The target is the damage-inducible protein DinB from Echinicola.

Target sequence: MEMIVFFKELFDYVFTQNQRIIQQLRDQPDKASERSQLLLSHIVNAHHIWNAKIIQSTPLMKPWDLHSLEKVDSMDRENLENTRAILSEMELDQEVPYRLRGRKTFHHPVGDLLFQVVNHTAYHRGQIATEFRKCGMEPIMSEYIVHKMTGNKKK

Starting binder sequence: QDRLRERFDLQVARELISRGFPDQDEALRFVRIMAGGAPYPSDDPNSPAARVFRRLSDDDDYLLFGSPPPRRQ

Predicted structure:
């Protein structure tokens, strides 16, 4: 119950930061590096893949497929919709079988796989911030606690 | 959970149509077969289904890596 609410807040945070990165890349197309776009593409690819594993369906994207910003934006929205559906229809402690790394089957609870998405996204946002600084773009301050500070003032 | 999978599969099916699948029914059939882990039967190696199957079968473990695979020469 409270844990489900916490996960919903975590994915609102993830989505908000992804959208901030998308917008900054749109605003400065002449400074944006291919590496920044590739890292952002990887974030949405991995989220899509983990959603598919949790749902027991087939992902279409490879981990490092490069996408246009428009495609990234649509995937980011679909990923959030699918994660919200997972949170509504599955239990966080429900074990999920999935394959990775050459066909070995793993079993982990839904909550672990969803948190993998949250944590993995933060890791790559750090890399994107470094790329932004290298390219003369202002790095985005995407810390979770900063989001909570500003989120409390939203309407 | 069946509704969750159906919704996800429809999203994937729309993407498959954009990659050359002839219609939604064929795309959904492909998605269900692939999700079950069986190889997709194909009589035409140049069909959209055969191309997508090969690309997905070439998947690697770079999901967990912090950087992309090395560029091929």
């Amino acid at each position: 119950m409270e844990m489900i609410v916490f996960f919903k807040e975590l994915f609102d945070y993830v989505f908000t930061q992804n959208q901030r990165i998308i917008q900054q890349l749109r605003d400065q197309p002449d400074k944006a590096s291919e590496r920044s776009q590739l890292l952002l593409s990887h974030i949405v690819n991995a989220h899509h893949i983990w959603n598919a594993k949790i749902i027991q369906s087939t992902p279409l994207m490879k981990p490092w497929d490069l996408h246009s910003l428009e495609k990234v934006d649509s995937m980011d929205r679909e990923n959030l919709e699918n994660t919200r559906a997972i949170l509504s229809e599955m239990e966080l402690d429900q074990e999920v079988p999935y394959r990775l790394r050459g066909r070995k089957t793993f079993h982990h609870p839904v909550g672990d796989l969803l948190f993998q998405v949250v944590n993995h996204t933060a890791y790559h946002r750090g890399q994107i911030a470094t790329e932004f600084r290298k390219c003369g773009m202002e790095p985005i301050m995407s810390e979770y606690i900063v989001h909570k500070m500003t989120g409390n003032k939203k309407k | 959970q069946d509704r969750l999978r159906e919704r996800f599969d429809l999203q994937v099916a729309r993407e498959l149509i954009s990659r050359g699948f002839p219609d939604q029914d064929e795309a959904l059939r492909f998605v269900r077969i692939m999700a079950g882990g069986a190889p997709y039967p194909s009589d035409d190696p140049n069909s959209p289904a055969a191309r997508v199957f090969r690309r997905l079968s070439d998947d690697d473990d770079y999901l967990l890596f912090g950087s992309p695979p090395p560029r091929r020469q």

All structures here are computed rather than measured, so every effect on binding is a prediction.

## Variant 1: Leu4Arg

Leu4, in the binder's first helix, rests against the target's Ile55, Ala85, Ile86, Glu89 and Met90. What does Leu4Arg do?

Result: The variant is expected to be a much weaker binder, and the starting design remains the reference. No reliable pose emerges, probably because this largely hydrophobic patch accommodates a charge poorly.

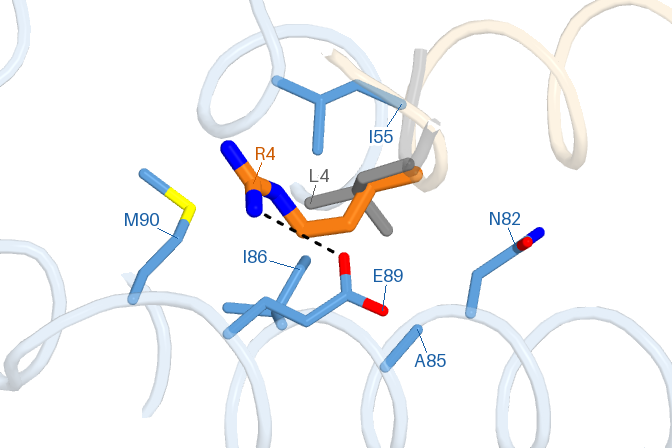
Leu4Arg beside target Ile55, Ala85, Ile86, Glu89 and Met90, with the old side chain gray, the new one orange and target residues blue. The close-ups each come from a single predicted structure, whose polar contacts are dashed; the text follows the consensus of the predictions, so the two can differ.

## Variant 2: Phe65Arg

Phe65, in the binder's C-terminal loop, only grazes target His42, Trp64 and His124. How does Phe65Arg fare?

Result: It is predicted to boost binding and becomes the reference. Arginine merely brushes His42 and Trp64, and binder Gly66 loses a backbone hydrogen bond to target Gln127, so the contacts do not explain the gain.

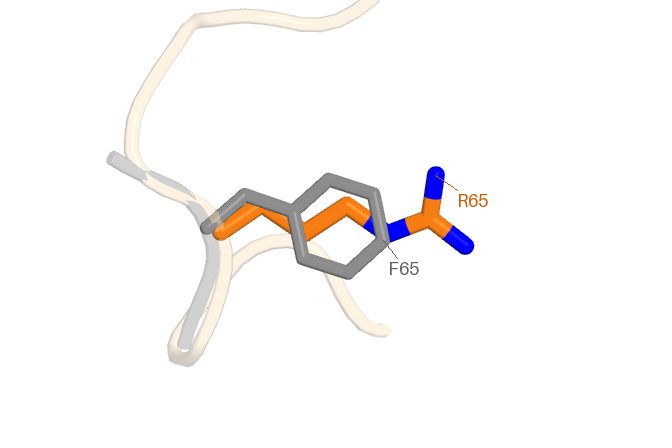
Phe65Arg, with no target residue near enough to draw.

## Variant 3: Phe8Tyr, Arg55Tyr, Asp61Glu

Binder Phe8 lies against target His48, Ala52, Ile55 and Ser57. Arg55, in the third helix, meets target Lys62 and forms a salt bridge with Asp65, while the binder's loop residue Asp61 skims target Leu100. What follows from Phe8Tyr, Arg55Tyr and Asp61Glu together?

Result: A stronger binder is expected, and all three mutations enter the reference. Tyr8 hydrogen-bonds to the target's Thr58 backbone, Tyr55 lies along Lys62 and hydrogen-bonds to Asp65, and Glu61 reaches Arg101. Both tyrosines combine ring packing with a polar bond, which may help, but the credit cannot be divided.

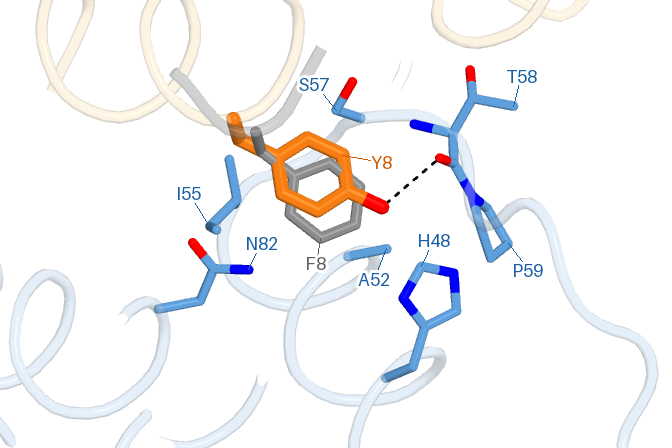
Phe8Tyr among target His48, Ala52, Ile55, Ser57 and Thr58.

## Variant 4: Leu4Lys

Binder Leu4 sits among target Ile55, Ala85, Ile86 and Met90, with a backbone hydrogen bond to Glu89. How does Leu4Lys compare?

Result: Predicted binding diminishes sharply, so leucine stays. Lysine keeps the same neighbors, but as with arginine, the likely cost is placing a charge against nonpolar side chains.

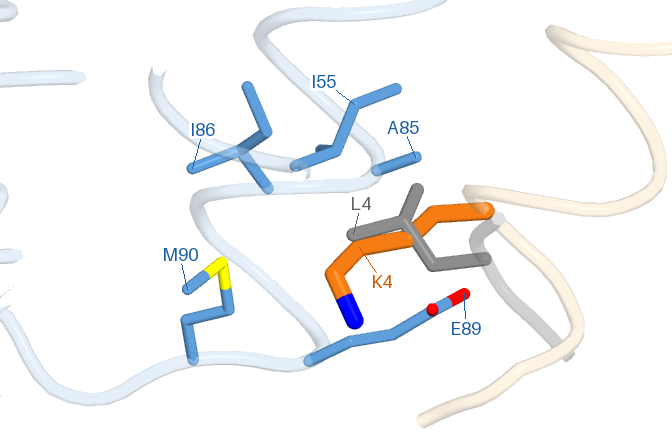
Leu4Lys with target Ile55, Ala85, Ile86, Glu89 and Met90.

## Variant 5: Arg7Lys, Arg19Lys

In the binder's first helix, Arg7 forms a salt bridge with target Glu89, and Arg19 hydrogen-bonds to the target's Leu60 backbone. What happens with Arg7Lys and Arg19Lys?

Result: Binding is predicted to be about the same, and the reference stands. Neither lysine holds a lasting contact, suggesting that these particular bonds are dispensable, at least while the positive charges remain.

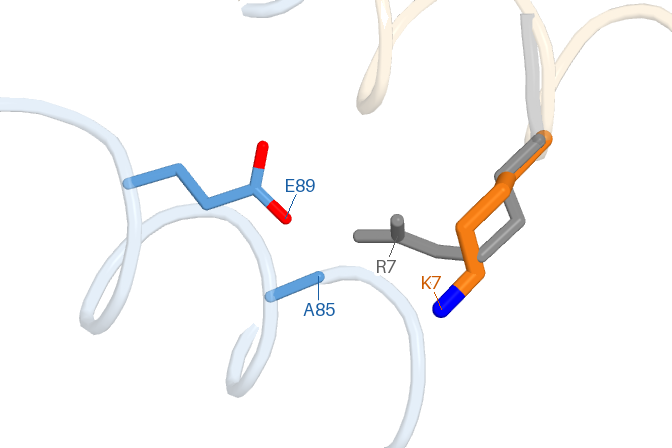
Arg7Lys near target Ala85 and Glu89.

## Variant 6: Arg7Tyr, Glu15Lys, Asp59Glu

Binder Arg7, Glu15 and Asp59 form salt bridges with target Glu89, Lys71 and Lys62, respectively. What is the effect of Arg7Tyr, Glu15Lys and Asp59Glu?

Result: This variant is expected to be a weaker binder and is set aside. Tyr7 falls out of contact, Lys15 pairs with target Glu78 instead, and Glu59 touches Lys62 without a salt bridge. Binder Tyr8 and Gln11 also lose hydrogen bonds. The disrupted polar pairings may be responsible, though no single mutation can be blamed.

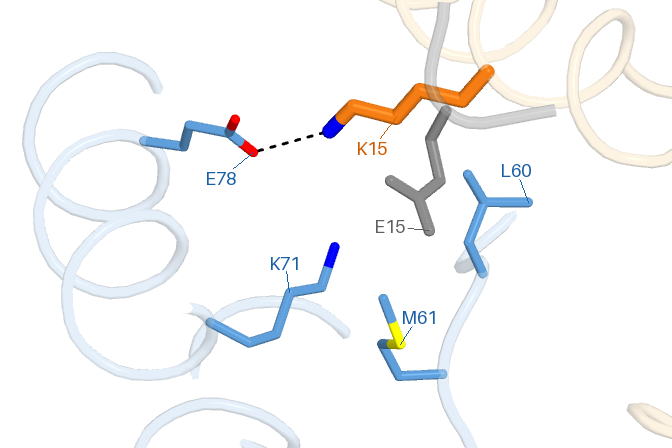
Glu15Lys with target Leu60, Met61, Lys71 and Glu78.

## Variant 7: Asp9Phe, Pro68Ser

Binder Asp9 hydrogen-bonds to target Ser57, and Pro68, in the binder's loop, leans on target Leu38 and Trp64. Where do Asp9Phe and Pro68Ser lead?

Result: The pair is predicted to diminish binding and is dropped. Phe9 cannot make the side-chain hydrogen bond, and Ser68 scarcely reaches Trp64. Either loss could contribute.

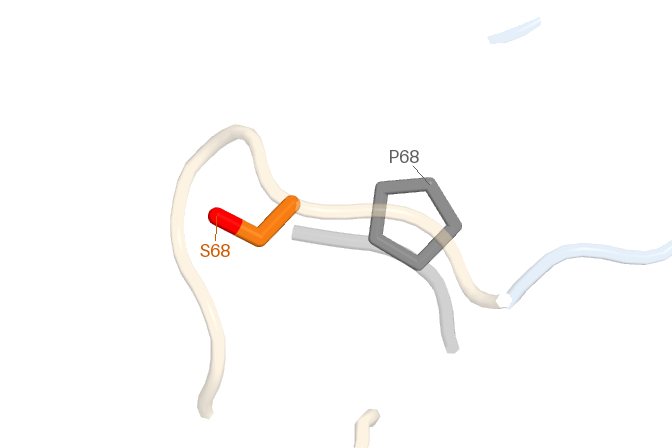
Pro68Ser, with the old binder overlaid on the new pose and no target residue within drawing range.

## Variant 8: Asp9Asn, Pro68Tyr

With binder Asp9 still bonded to target Ser57, and Pro68 against target Leu38 and Trp64, what do Asp9Asn and Pro68Tyr do?

Result: Little change in binding is expected, and the reference holds. Asn9 preserves the hydrogen bond, while Tyr68 only brushes Trp64. This hints that the previous loss arose at position 9, although new contacts from the binder's loop to target Tyr123 and His124 could be compensating here.

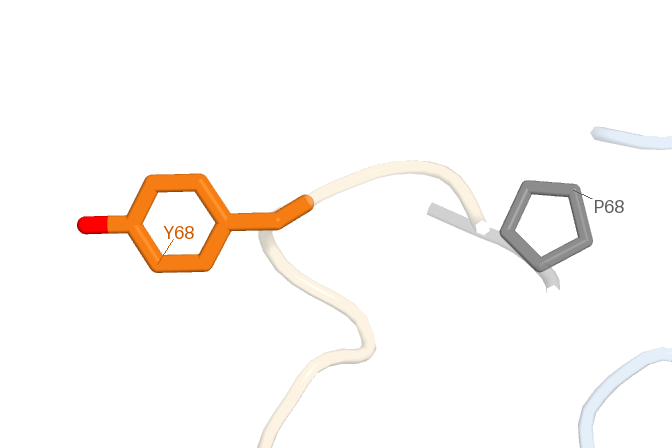
Pro68Tyr, with the old binder superimposed on the new pose and no target residue close enough to show.

## Variant 9: Met34Phe, Gly66Asp

Met34, in the binder's second helix, touches target Thr58, while binder Gly66 hardly meets target Trp64, His124 and Gln127. How do Met34Phe and Gly66Asp affect binding?

Result: Together they are predicted to boost it, giving a new reference. Phe34 keeps the Thr58 contact, and Asp66 settles against target Tyr123 with a hydrogen bond. That added anchor is a plausible cause, but the phenylalanine may contribute too.

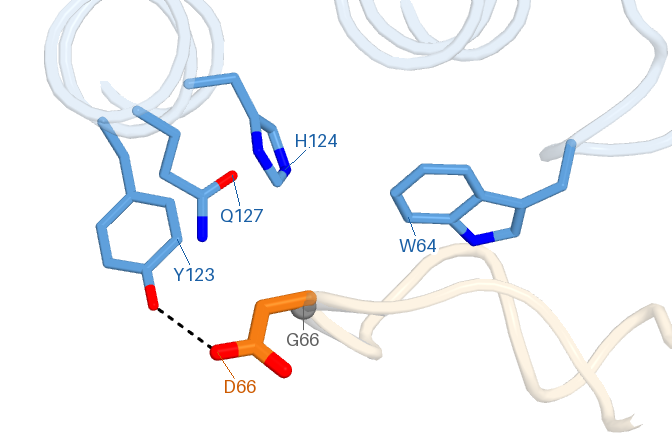
Gly66Asp near target Trp64, Tyr123, His124 and Gln127.

## Variant 10: Leu56Trp

Leu56, in the binder's third helix, nestles against the target loop at Pro59, Leu60 and Met61. What comes of Leu56Trp?

Result: A far weaker binder is expected, so Leu56 remains. Tryptophan reaches Thr58 and hydrogen-bonds to the Pro59 backbone but gives up Met61. Binder Val31 and Ala35 also lose contacts with this target loop, suggesting that the bulky ring disturbs a close fit.

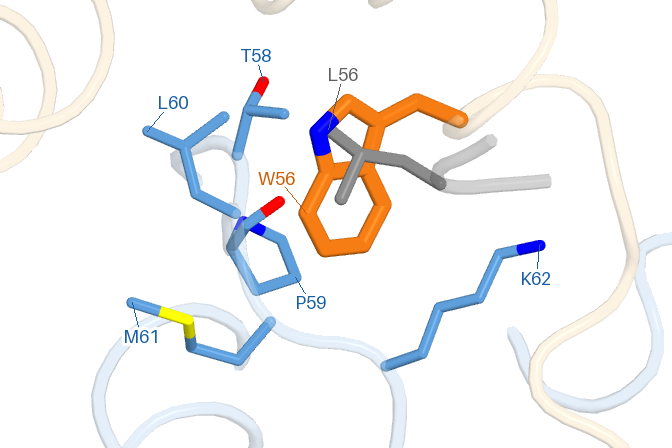
Leu56Trp against target Thr58, Pro59, Leu60, Met61 and Lys62.

## Variant 11: Tyr8Phe, Asp66Pro

Binder Tyr8 hydrogen-bonds to the target's Thr58 backbone, and binder Asp66 to target Tyr123. What do Tyr8Phe and Asp66Pro bring?

Result: Predicted binding diminishes, and neither mutation is kept. Phe8 adds contacts with target His48 and Asn82, and Pro66 still touches Tyr123 while its backbone bonds to Gln127. Both side-chain hydrogen bonds are gone, however, and either might matter.

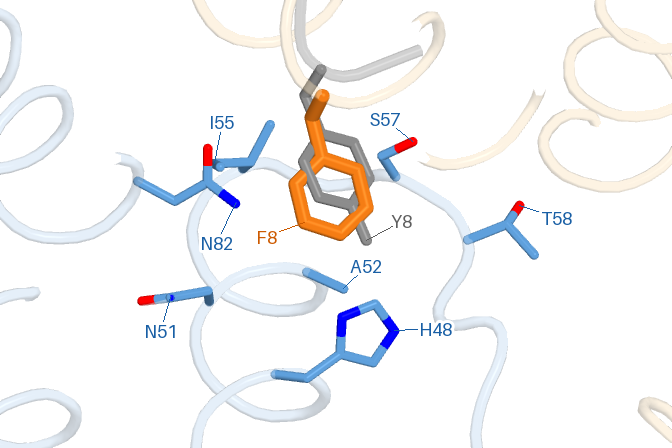
Tyr8Phe surrounded by target His48, Ala52, Ile55, Ser57, Thr58 and Asn82.

## Variant 12: Arg3Met

Binder Arg3 makes only a glancing contact with target Glu89. How does Arg3Met fare?

Result: Binding is expected to stay roughly level, leaving the reference unchanged. Methionine finds no regular partner, so this position probably contributes little.

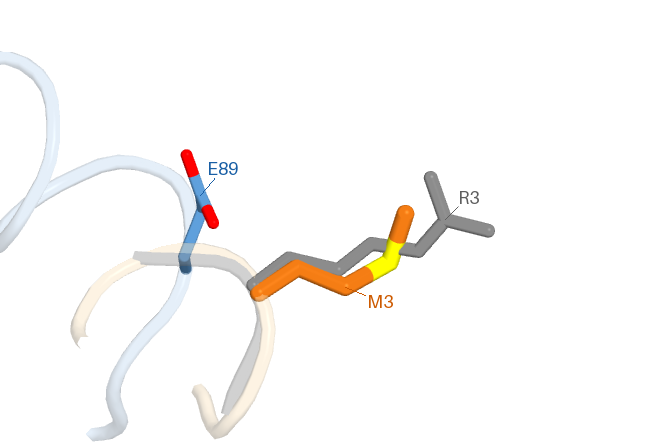
Arg3Met near target Glu89.

## Variant 13: Leu64Ala, Arg65Ala, Pro68Val

In the binder's loop, Leu64 rests on target Leu100, Arg65 skims target His42, Trp64 and His124, and Pro68 lies against Leu38 and Trp64. What follows from Leu64Ala, Arg65Ala and Pro68Val?

Result: The variant is expected to be a much weaker binder and is discarded. Ala64 trades the Leu100 contact for a backbone hydrogen bond to target His120, Ala65 disengages, and Val68 only grazes Trp64. Binder Asp60 and Tyr62 lose hydrogen bonds too, so the combination seems to loosen the whole loop.

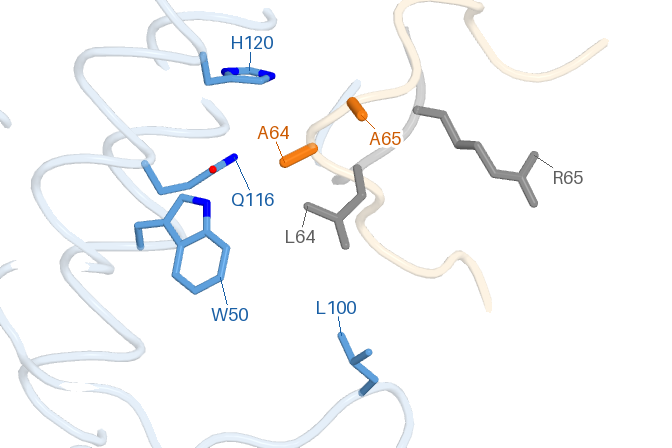
Leu64Ala and Arg65Ala with target Trp50, Leu100, Gln116 and His120.

## Variant 14: Arg7Glu

Binder Arg7 pairs with target Glu89 through a salt bridge. What does Arg7Glu do?

Result: It is predicted to diminish binding, and arginine stays. Glu7 makes no lasting contact and is probably repelled by Glu89. Since the lysine variant also lacks the bridge yet holds level, charge may matter more here than the bond itself.

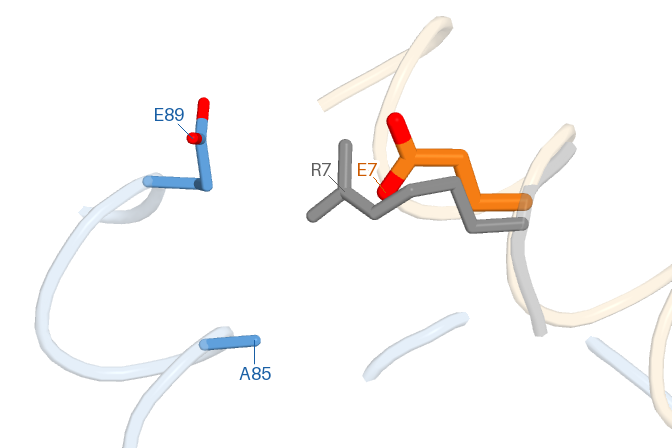
Arg7Glu beside target Ala85 and Glu89.

## Variant 15: Tyr8Phe, Glu61Asp

Binder Tyr8 touches target Ala52, Ile55 and Ser57 and bonds to the Thr58 backbone, while binder Glu61 lies against target Arg101. What happens with Tyr8Phe and Glu61Asp?

Result: A large drop in binding is predicted, so the reference stands. Phe8 loses the hydrogen bond. Asp61 still touches Arg101, but neighboring binder Asp60 no longer bonds to the Arg101 backbone. Both variants that restore Phe8 fare worse, which points toward tyrosine, though neither isolates it.

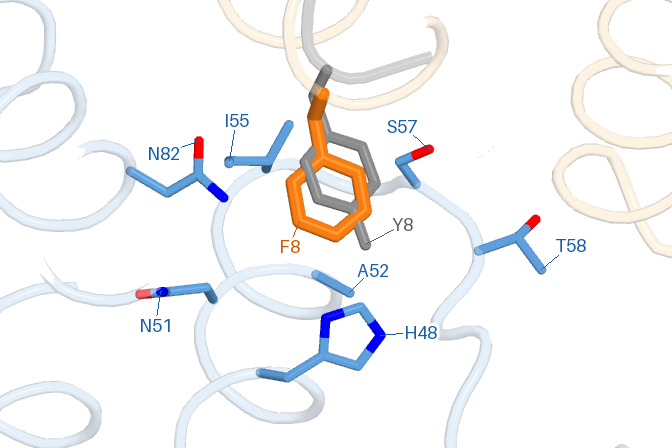
Tyr8Phe with target His48, Ala52, Ile55, Ser57 and Thr58.

## Variant 16: Tyr55Met

Binder Tyr55 lies along target Lys62 and hydrogen-bonds to target Asp65. How does Tyr55Met compare?

Result: This mutation is predicted to diminish binding greatly and is not retained. Methionine hardly reaches Lys62 and has no hydroxyl to offer Asp65. The site appears to reward both a broad packing surface and a hydrogen-bond donor.

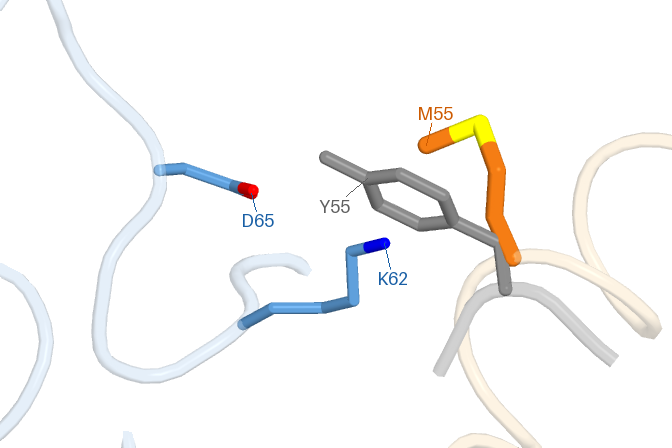
Tyr55Met next to target Lys62 and Asp65.

## Variant 17: Asp59Trp, Arg71His

Binder Asp59 forms a salt bridge with target Lys62, and binder Arg71 forms one with target Glu34. What is the effect of Asp59Trp and Arg71His?

Result: No clear change in binding is expected, and the reference is kept. Trp59 spreads across target Ile49, Lys53, Pro59, Lys62 and Pro63, while His71 leaves the interface. The added packing may simply offset the lost salt bridges.

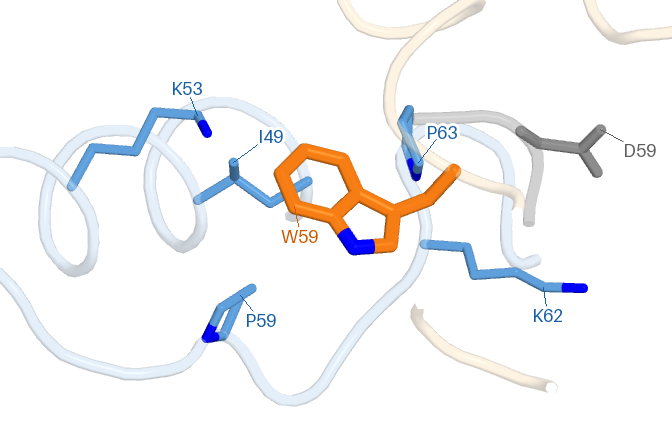
Asp59Trp among target Ile49, Lys53, Pro59, Lys62 and Pro63.

## Variant 18: Gln11Arg

Gln11, in the binder's first helix, hydrogen-bonds to target Asn82. What comes of Gln11Arg?

Result: The variant is expected to be a stronger binder and becomes the reference. Arg11 keeps the Asn82 bond, and binder Leu4, Arg5 and Tyr8 gain contacts, though Tyr8 and Ala35 lose hydrogen bonds to target Thr58. Attraction to the nearby target Glu81 may help, but no salt bridge appears, so the cause is uncertain.

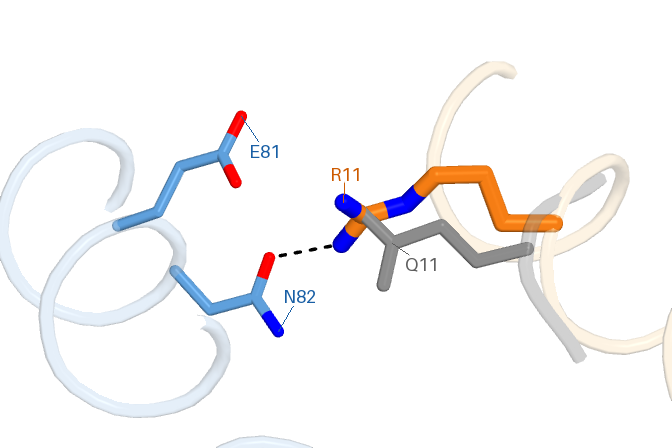
Gln11Arg near target Glu81 and Asn82.

## What the target favors

The best design is variant 18, which carries Phe8Tyr, Gln11Arg, Met34Phe, Arg55Tyr, Asp61Glu, Phe65Arg and Gly66Asp. It is expected to be a much stronger binder than the starting design, and its interface is modeled with confidence.

Final binder sequence: QDRLRERYDLRVARELISRGFPDQDEALRFVRIFAGGAPYPSDDPNSPAARVFRYLSDDDEYLLRDSPPPRRQ

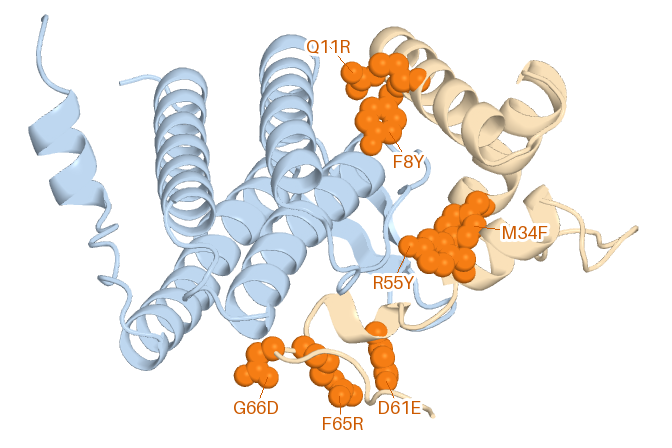
The final complex, with the target pale blue, the binder pale orange and side chains that differ from the start as orange spheres.

Along the binder's first helix, the predictions favor leucine at position 4, against the target's hydrophobic Ile55, Ala85, Ile86 and Met90. They also favor a positive charge at 7 near target Glu89 and arginine at 11 beside Asn82. Less firmly, they point to a hydrogen-bonding side chain at 9 and tyrosine at 8, although its bond to Thr58 is absent from the final design.

The target loop from Pro59 to Asp65 is best matched by binder Tyr55 and a compact hydrophobic Leu56. In the binder's own loop, Leu63 lies against target Ala46, Ile49 and Trp50, though it is never varied, and Leu64 meets Leu100. Arg65 is favored for unclear reasons, while support for Glu61, Asp66 and the second helix's Phe34 comes only from combined mutations.

The predictions argue against a positive charge at binder position 4, a negative one at 7, methionine at 55, a bulky ring at 56, and trimming 64 and 65 while also replacing Pro68.